The starting design is an antibody Fv against a HicA-family addiction module toxin from Caldithrix sp. RBG_13_44_9, which it meets with CDR-H2, CDR-H3 and CDR-L3.

Target: MSGRATIDLKVVRKKLRKLGFEEFKGAKHEKWKHPDGRIVMLSRGNQDVGPTLLKSICSQAIIDVHTFLKT

Starting Fv: VH: QVQLVQSGAEVKKPGSSVKVSCKASGGTSSNILISWVRQAPGQGLEWMGWIMLFGGGKNYAQKFQGRVIITADESSNTAYMELNSLKSEDTAVYYCAKIRIYISSSTGRILTATLDIWGQGTMVTVSS VL: DIVLTQTPLSLPVSLGDQASISCRSSQSLLNSYGNNSLHWYLQKPGQSPKLLIYKASNRFSGVPDRFSGSGSGTDFTLKISRVEAEDLGVYFCSQGMTLLGFTFGAGTKLELK

Here is the predicted structure of the unmutated complex.
Amino acid sequence: MSGRATIDLKVVRKKLRKLGFEEFKGAKHEKWKHPDGRIVMLSRGNQDVGPTLLKSICSQAIIDVHTFLKT
Amino acid sequence: QVQLVQSGAEVKKPGSSVKVSCKASGGTSSNILISWVRQAPGQGLEWMGWIMLFGGGKNYAQKFQGRVIITADESSNTAYMELNSLKSEDTAVYYCAKIRIYISSSTGRILTATLDIWGQGTMVTVSS
Amino acid sequence: DIVLTQTPLSLPVSLGDQASISCRSSQSLLNSYGNNSLHWYLQKPGQSPKLLIYKASNRFSGVPDRFSGSGSGTDFTLKISRVEAEDLGVYFCSQGMTLLGFTFGAGTKLELK
Repeated sequence: MSGRATIDLKVVRKKLRKLGFEEFKGAKHEKWKHPDGRIVMLSRGNQDVGPTLLKSICSQAIIDVHTFLKT
Repeated sequence: QVQLVQSGAEVKKPGSSVKVSCKASGGTSSNILISWVRQAPGQGLEWMGWIMLFGGGKNYAQKFQGRVIITADESSNTAYMELNSLKSEDTAVYYCAKIRIYISSSTGRILTATLDIWGQGTMVTVSS
Repeated sequence: DIVLTQTPLSLPVSLGDQASISCRSSQSLLNSYGNNSLHWYLQKPGQSPKLLIYKASNRFSGVPDRFSGSGSGTDFTLKISRVEAEDLGVYFCSQGMTLLGFTFGAGTKLELK
């Protein structure tokens, strides 16, 4: 992260899928579910994920940010 | 340490609704998952559902799907449980409890979850 | 759905007795990492439940060492080596395998003879 604090939302989705989350189709908001009951809600239309949104995503996925980024 | 404080006792008529609040306070830096559990007089514990105080994630027990609405107000760290179409068998103490999640340090996977901190309970009496 | 069966439902004791409470699960609670998702709660008269033992055998903060948990898979036991007055109440076992739901045993009432 060489001074830029954003990640492409496509990369975030790939990481969520690698962690075992599956996109739940038909929801009003972009929702990702894990078989163990974890849920991550993403804002529609966002292309870049900044530090604040990344922390939010990681808190919902119940994973530390460092581990998420290494995924 | 997190503390959970619930709203006061309620007396309701059959067919009405009740909404119980659960305010989380105390120094936590992370998202709090609040579970709702009820206990009818002289009976055991029954899980109803949970909500994240931040992010909107929630889950309901199948038995209560369609009758319970669990919500949260992020600005006040408060969860709410609303139970509709009340019947006399809904008479119970309703608890909120914080979910503590145990994660494998090596894999990041959830090993188990507990209810480590409980509110004081809210008695809801449904009578005609 | 995971069903937890506790025995006995009522356990009369004298102070100083050893007490033993059983919890049987309809499904294994042992995960692939060797951890059991079986927990014990104590509800004292007029109080909320409190976490007592987590992951079958770990005492929660502040729980005296006279409490011990054991077992694996489907069969679990809570023991109290010397019952004190403050130990009286209802003991619940519970499973927390996933965030899809929690279930509880029916409870064991520990009470004076």

Numbering is sequential along each chain. Binder residues carry VH or VL, and unprefixed residues belong to the target. All structures and effects on binding here are computed, not measured.

The initial contacts come mostly from nonpolar side chains. In CDR-H3, VH I101 and VH I103 rest against I62, and VH I110 lies over D36 and R38. VH M52 in CDR-H2 meets Q60. In CDR-L3, VL T98 sits against D36, VL L99 and VL L100 cover G37, and VL L99 shares a main-chain hydrogen bond with D36.

The first variant, VH L53T + VH I103N + VH T107S, is predicted to bind better. VH N103 exchanges nonpolar contact with I62 for a hydrogen bond to its backbone, something an isoleucine side chain cannot offer. VH S107 now grazes L19, I63 and T67, while VH 53 stays clear of the target. VH N31 also gains contact with S59, and VL L99 with R38. The new bond may contribute, but no substitution is isolated. All three are carried forward, and this variant becomes the parent.

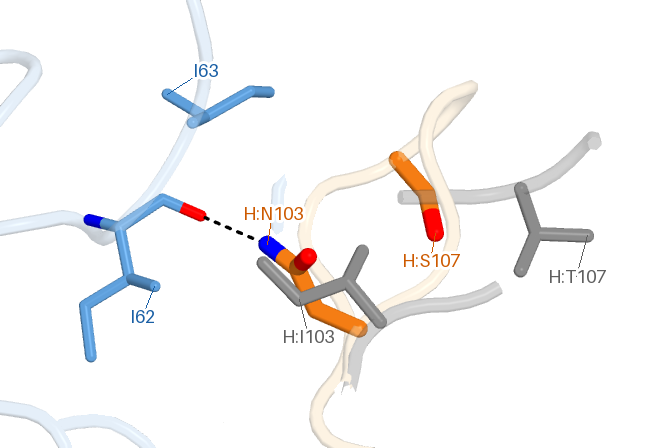
VH I103N and VH T107S near I62 and I63, with old side chains gray, new ones orange and target residues blue. Here and below, any dashes link polar atoms that lie close in one sampled model; the discussion ignores those that don't recur across predictions.

VH R109G + VL L99P + VL L100F gives a large predicted loss. VL P99 loses the leucine's contacts with G37 and R38 and the main-chain bond to D36. Proline lacks an amide hydrogen and restricts the backbone, so it may distort CDR-L3. VL F100 meets D36 instead of G37, and VH G109 gives up a faint contact with R38. The Fv moves, and the bond from VH N103 to I62 disappears.

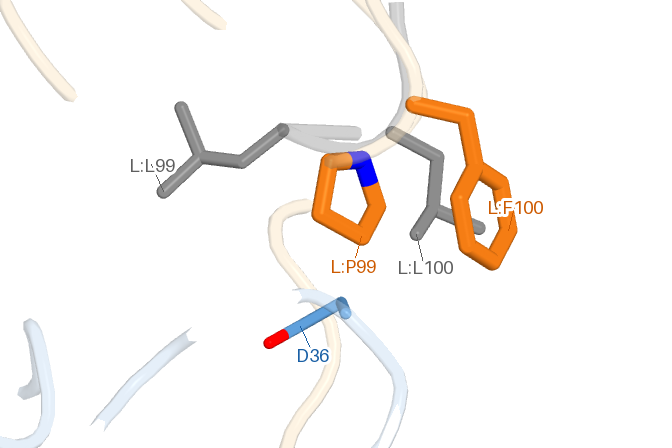
VL L100F and VL L99P beside D36, with the parent overlaid on the new pose.

The calculation strongly disfavors VH M52N + VH G55Y + VH R109W. VH N52 loses the methionine's contact with Q60 and finds no replacement here, while VH Y55 lies against S59 and Q60. VH W109 brushes K18 and L19 instead of R38. The binder resettles without its hydrogen bonds from VH N31 to S59 and VH G108 to R38, which the added aromatic contact apparently does not repay.

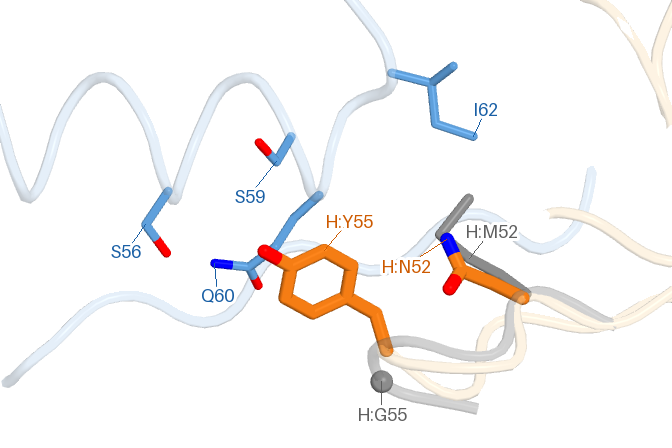
VH G55Y and VH M52N with S56, S59, Q60 and I62, the parent overlaid on the new pose.

VH S106P + VH G108S + VH I110G is expected to be a weaker binder. VH G110 has no side chain to cover D36 and R38. VH S108 loses the backbone bond to R38 and only skims L19 and H34, and VH P106 trades a light touch on T67 for one on L19. CDR-H3 seems to lose its footing, since its bonds to I62 and T67 also go as the Fv moves.

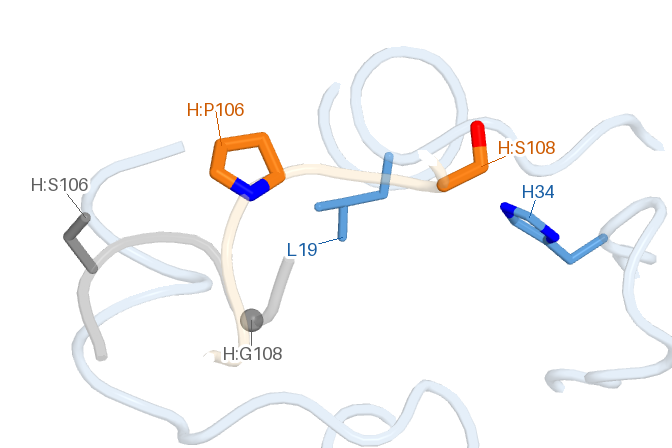
VH G108S and VH S106P near L19 and H34, with the parent overlaid on the new pose.

VH L33F + VH F54L + VH I101N is predicted to bind much worse. In the parent, VH I101 rests on I62, VH L33 just reaches it, and VH F54 skims S56, S59 and Q60. The variant cannot be placed reliably, so its contacts are unknown. A polar amide and a bulky ring may both be poor neighbors for I62.

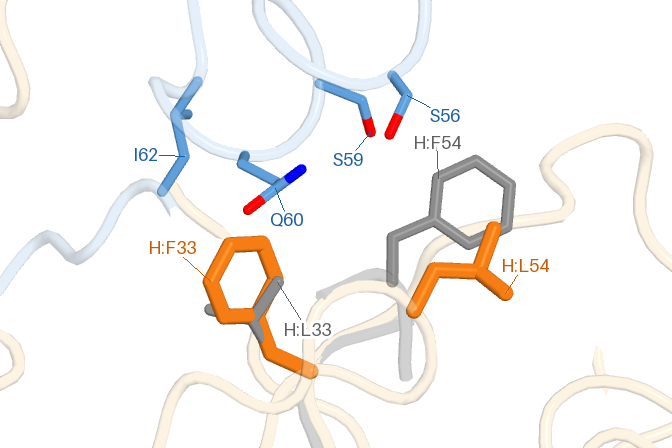
VH L33F and VH F54L overlaid on the parent's pose, with S56, S59, Q60 and I62.

VH L33V + VH M52N + VH I101V brings a predicted gain. VH V33 in CDR-H1 now sits firmly against I62, and VH V101 keeps its contact there. VH N52 leaves Q60 and hydrogen bonds to the S59 backbone, which it did not do alongside VH G55Y + VH R109W, so its role depends on context. The smaller valines plausibly let the Fv reseat while keeping I62 in nonpolar surroundings.

In the new orientation, VH W50 lies over G37 and R38, and VH F54 against Q60. The hydrogen bonds from VH N103 to I62, VH S105 to T67 and VH G108 to R38 are lost, so they appear dispensable in this arrangement. This variant becomes the parent.

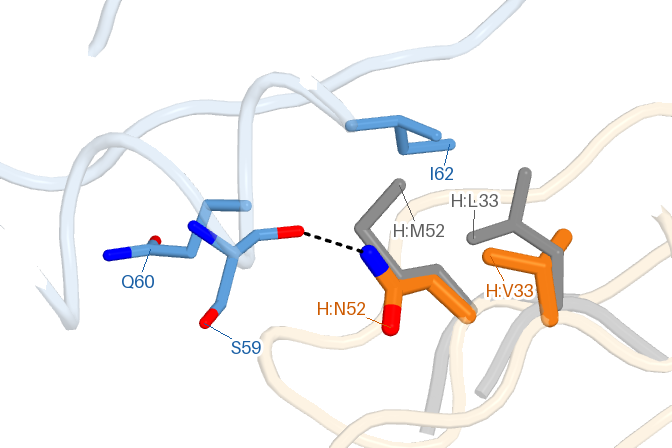
VH M52N and VH L33V with S59, Q60 and I62, the previous parent overlaid on the new pose.

VH G57V + VH N59R + VL L99P is strongly disfavored by the calculation. In the parent, VH G57 lies close to G37 and I39, VH N59 bonds to the D36 backbone, and VL L99 covers D36 and R38. No dependable arrangement emerges for the variant, perhaps because these neighboring contacts are all disturbed together.

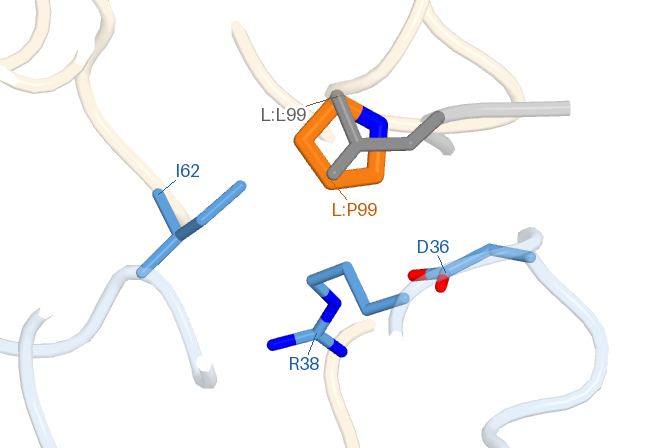
VL L99P with D36, R38 and I62.

A large predicted loss follows VH G57N + VH S104M + VL L100Y. VH N57 drifts from G37 and I39 toward Q60, VH M104 loses a slight contact with T67, and VL Y100 meets G37 instead of D36. CDR-L3 regains its starting contacts with D36, but VH W50 leaves G37 and R38 and VH F54 leaves Q60, which looks like a poor exchange.

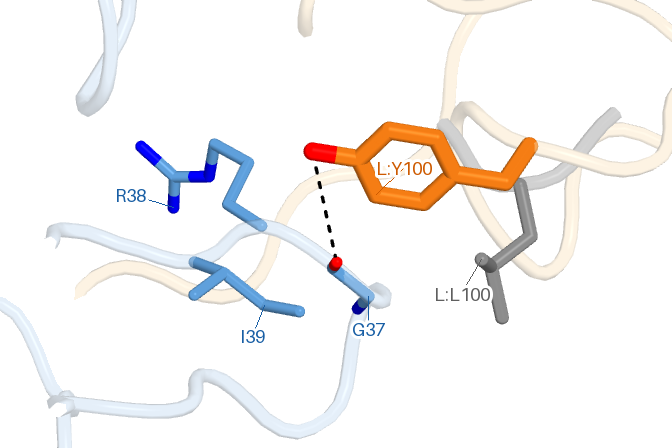
VL L100Y near G37, R38 and I39, with the parent overlaid on the new pose.

VH G55R + VH G57S + VH G108E is expected to be a much weaker binder. Each glycine had only glancing contacts, and each replacement does more: VH R55 bonds to S56 and meets Q60, VH S57 rests on I39, and VH E108 contacts L19 while its backbone bonds to H34 and R38. Yet the Fv moves, shedding the same VH W50 and VH F54 contacts. The local additions seem to come at the expense of overall fit.

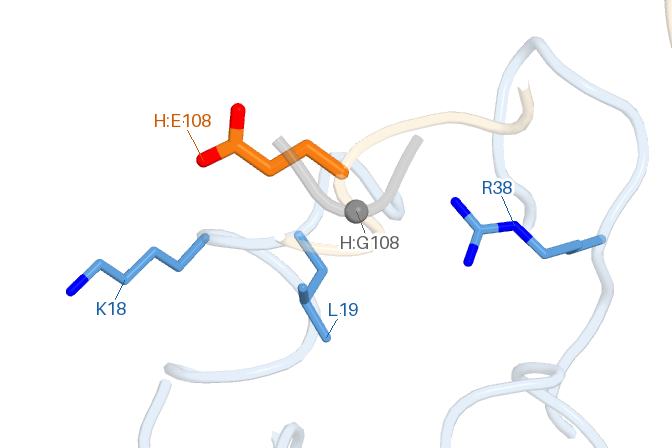
VH G108E near K18, L19 and R38, with the parent overlaid on the new pose.

VH G57V + VH N59Q + VH S107G is predicted to bind worse. VH V57 makes nonpolar contact with I39 and M41, but VH Q59, one methylene longer than asparagine, loses D36. VH G107 exchanges light contacts with L19 and T71 for a backbone bond to R38. CDR-H3 gains other hydrogen bonds too, though apparently too little to offset the renewed loss of the CDR-H2 aromatic contacts.

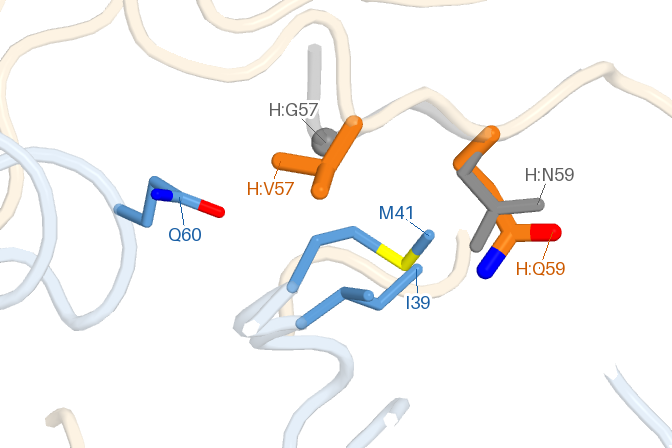
VH G57V and VH N59Q with I39, M41 and Q60, the parent overlaid on the new pose.

For VH G57R + VH K58R + VH V101L, the predicted loss is large. VH R57 lies against I39, VH R58 loses the main-chain bond to G37, and VH L101 reaches R38 as well as I62. The extra bulk may displace CDR-H2: VH W50 leaves G37 and R38, and VH N59 loses its bond to D36, while CDR-L3 returns to its starting contacts.

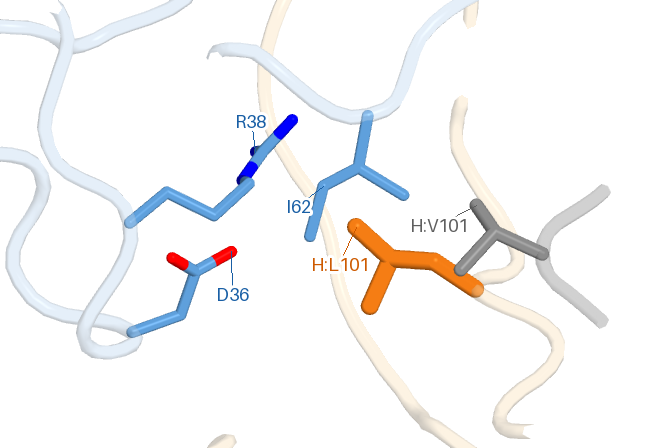
VH V101L with D36, R38 and I62.

The calculation heavily disfavors VH N52E + VH G55I + VH I110V. VH E52 gives up the bond to the S59 backbone and sits against I62, probably an uncomfortable place for a carboxylate. The shorter VH V110 hardly reaches R38. VH I55 contacts I39, M41 and Q60, where glycine only grazed Q60, but this does not appear to compensate.

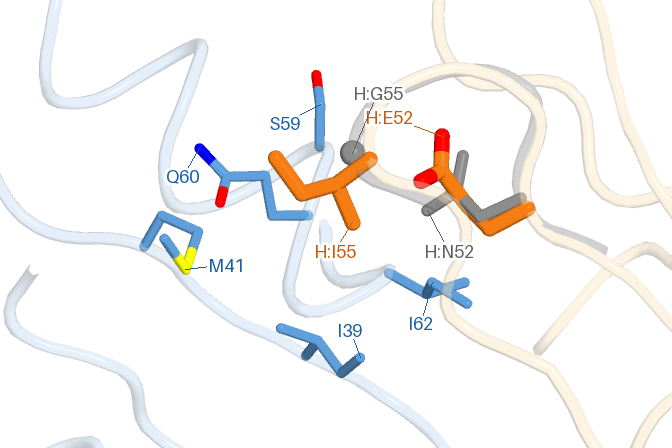
VH N52E and VH G55I with I39, M41, S59, Q60 and I62.

VH W50F + VH F54S + VH R109Y is predicted to bind far worse. The tryptophan spanned G37, R38 and I62, whereas VH F50 merely brushes G37. VH S54 keeps S59 but loses S56 and Q60, and VH Y109 swaps a bond to the K18 backbone for contact with H34. The bonds from VH K58 and VH N59 also break as the Fv moves, suggesting that the large rings help seat CDR-H2.

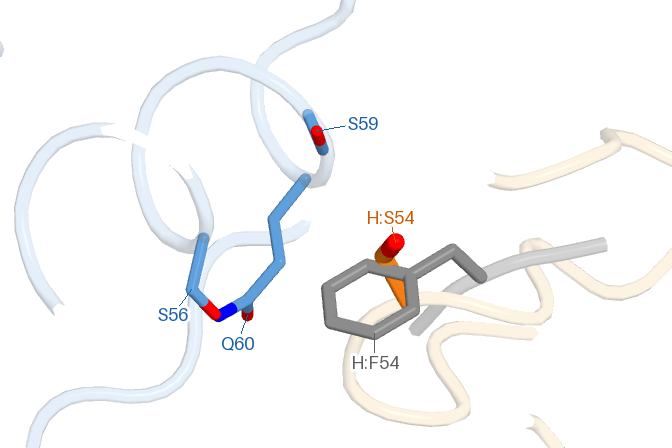
VH F54S beside S56, S59 and Q60.

VH G57D + VH S107K + VL L99P is expected to be a far weaker binder. Charges replace small residues lying near G37 and I39 (VH G57) and near L19 and T71 (VH S107), and proline replaces the leucine over D36 and R38. The modelled complex is too uncertain to show which change matters.

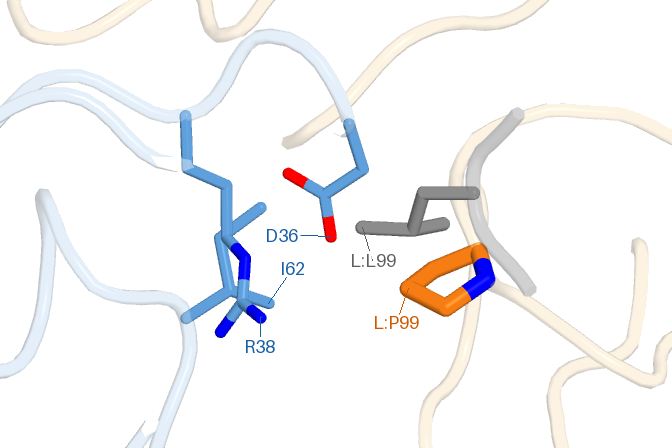
VL L99P overlaid on the parent's pose, with D36, R38 and I62.

VH N103D + VH S105N + VH G108M is disfavored by the calculation. VH D103 loses the asparagine's contact with I63, possibly because a charge suits that nonpolar neighbor poorly. VH N105 skims L19 and T67 instead of K70, and VH M108 turns glancing contacts into firmer ones with L19 and G20. The binder repositions, separating VH F54 from S59 and VH I110 from R38 and breaking the bond from VH R109 to K18.

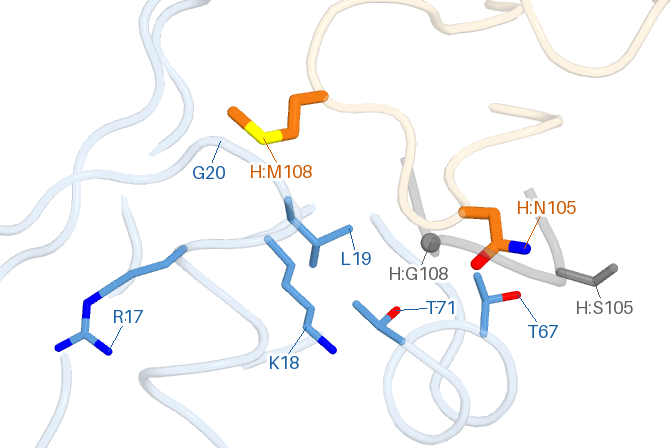
VH G108M and VH S105N near K18, L19, G20 and T67, with the parent overlaid on the new pose.

VH N31D + VH G57D + VL L100S produces a large predicted loss. In the parent, VH N31 hydrogen bonds to S59, VH G57 borders G37 and I39, and VL L100 rests on D36. The variant has no trustworthy placement, so any penalty from the added charges or the shortened side chain remains conjecture.

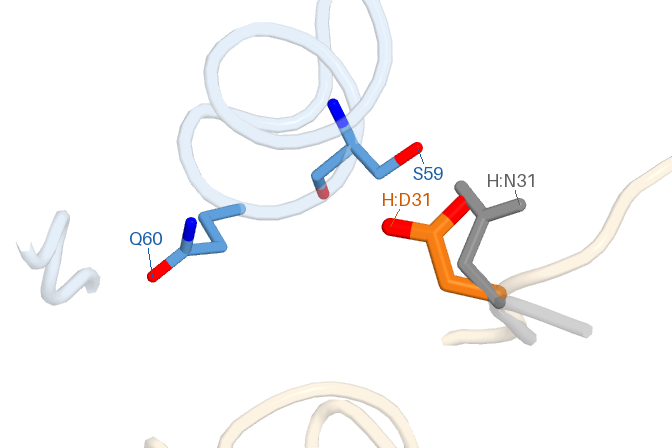
VH N31D overlaid on the parent's pose, with S59 and Q60.

VH N103D + VH S104P + VL L99P is predicted to bind much worse. VH D103 again leaves I63, and VH P104 loses a faint contact with T67. VL P99 still meets D36 and R38, so any harm from it here may involve loop shape. As the Fv moves, VH V101 parts from I62 and VH F54 from S59, and VH R109 loses its bond to K18.

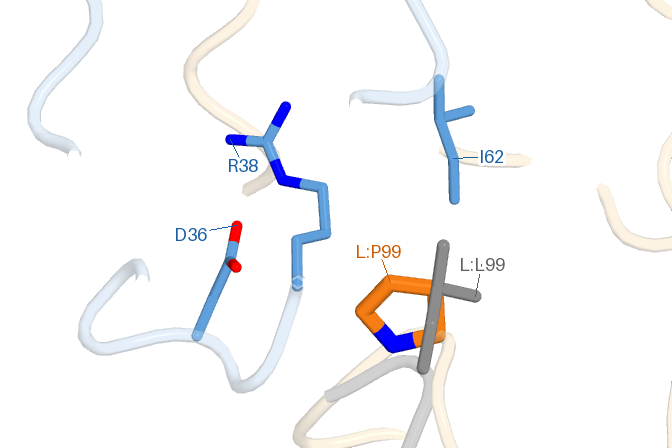
VL L99P near D36, R38 and I62, with the parent overlaid on the new pose.

The best design combines VH L53T + VH I103N + VH T107S with VH L33V + VH M52N + VH I101V and leaves VL unchanged. It is predicted to bind far better than the start, with a confidently modelled interface.

Final Fv: VH: QVQLVQSGAEVKKPGSSVKVSCKASGGTSSNIVISWVRQAPGQGLEWMGWINTFGGGKNYAQKFQGRVIITADESSNTAYMELNSLKSEDTAVYYCAKIRVYNSSSSGRILTATLDIWGQGTMVTVSS VL: DIVLTQTPLSLPVSLGDQASISCRSSQSLLNSYGNNSLHWYLQKPGQSPKLLIYKASNRFSGVPDRFSGSGSGTDFTLKISRVEAEDLGVYFCSQGMTLLGFTFGAGTKLELK

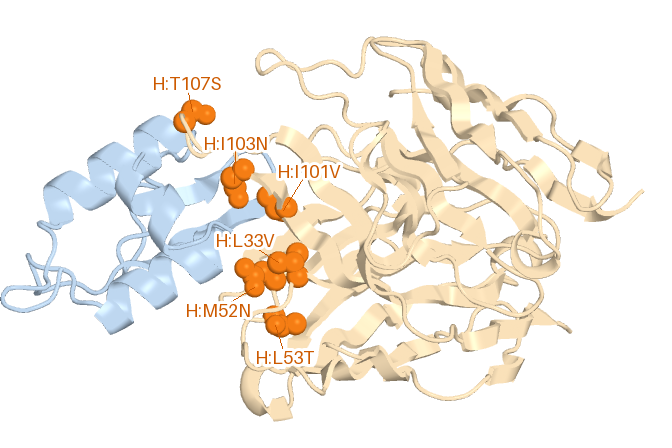
The final complex, with the target pale blue, the binder pale orange and side chains that differ from the start as orange spheres.

Against this target, the predictions favor compact nonpolar side chains around I62, supplied by VH V33 and VH V101, together with large aromatics in CDR-H2: VH W50 across G37, R38 and I62, and VH F54 along the helix bearing S56, S59 and Q60. Short neutral amides complete this surface, with VH N31 and VH N52 bonding to S59, VH N59 bonding to D36, and VH N103 resting on I63. VH K58 and VH R109 hold the target backbone at G37 and K18, while aliphatic VH I110, VL L99 and VL L100 cover the D36 and R38 patch.

The predictions disfavor variants that replace the glycines at VH 55, 57 or 108, put proline at VL 99, introduce acidic residues at the interface, or shrink VH W50, VH F54 or VH I110. These substitutions always come with others, so their individual costs are uncertain. Overall, the calculation favors keeping CDR-H2 seated over adding contacts that move it.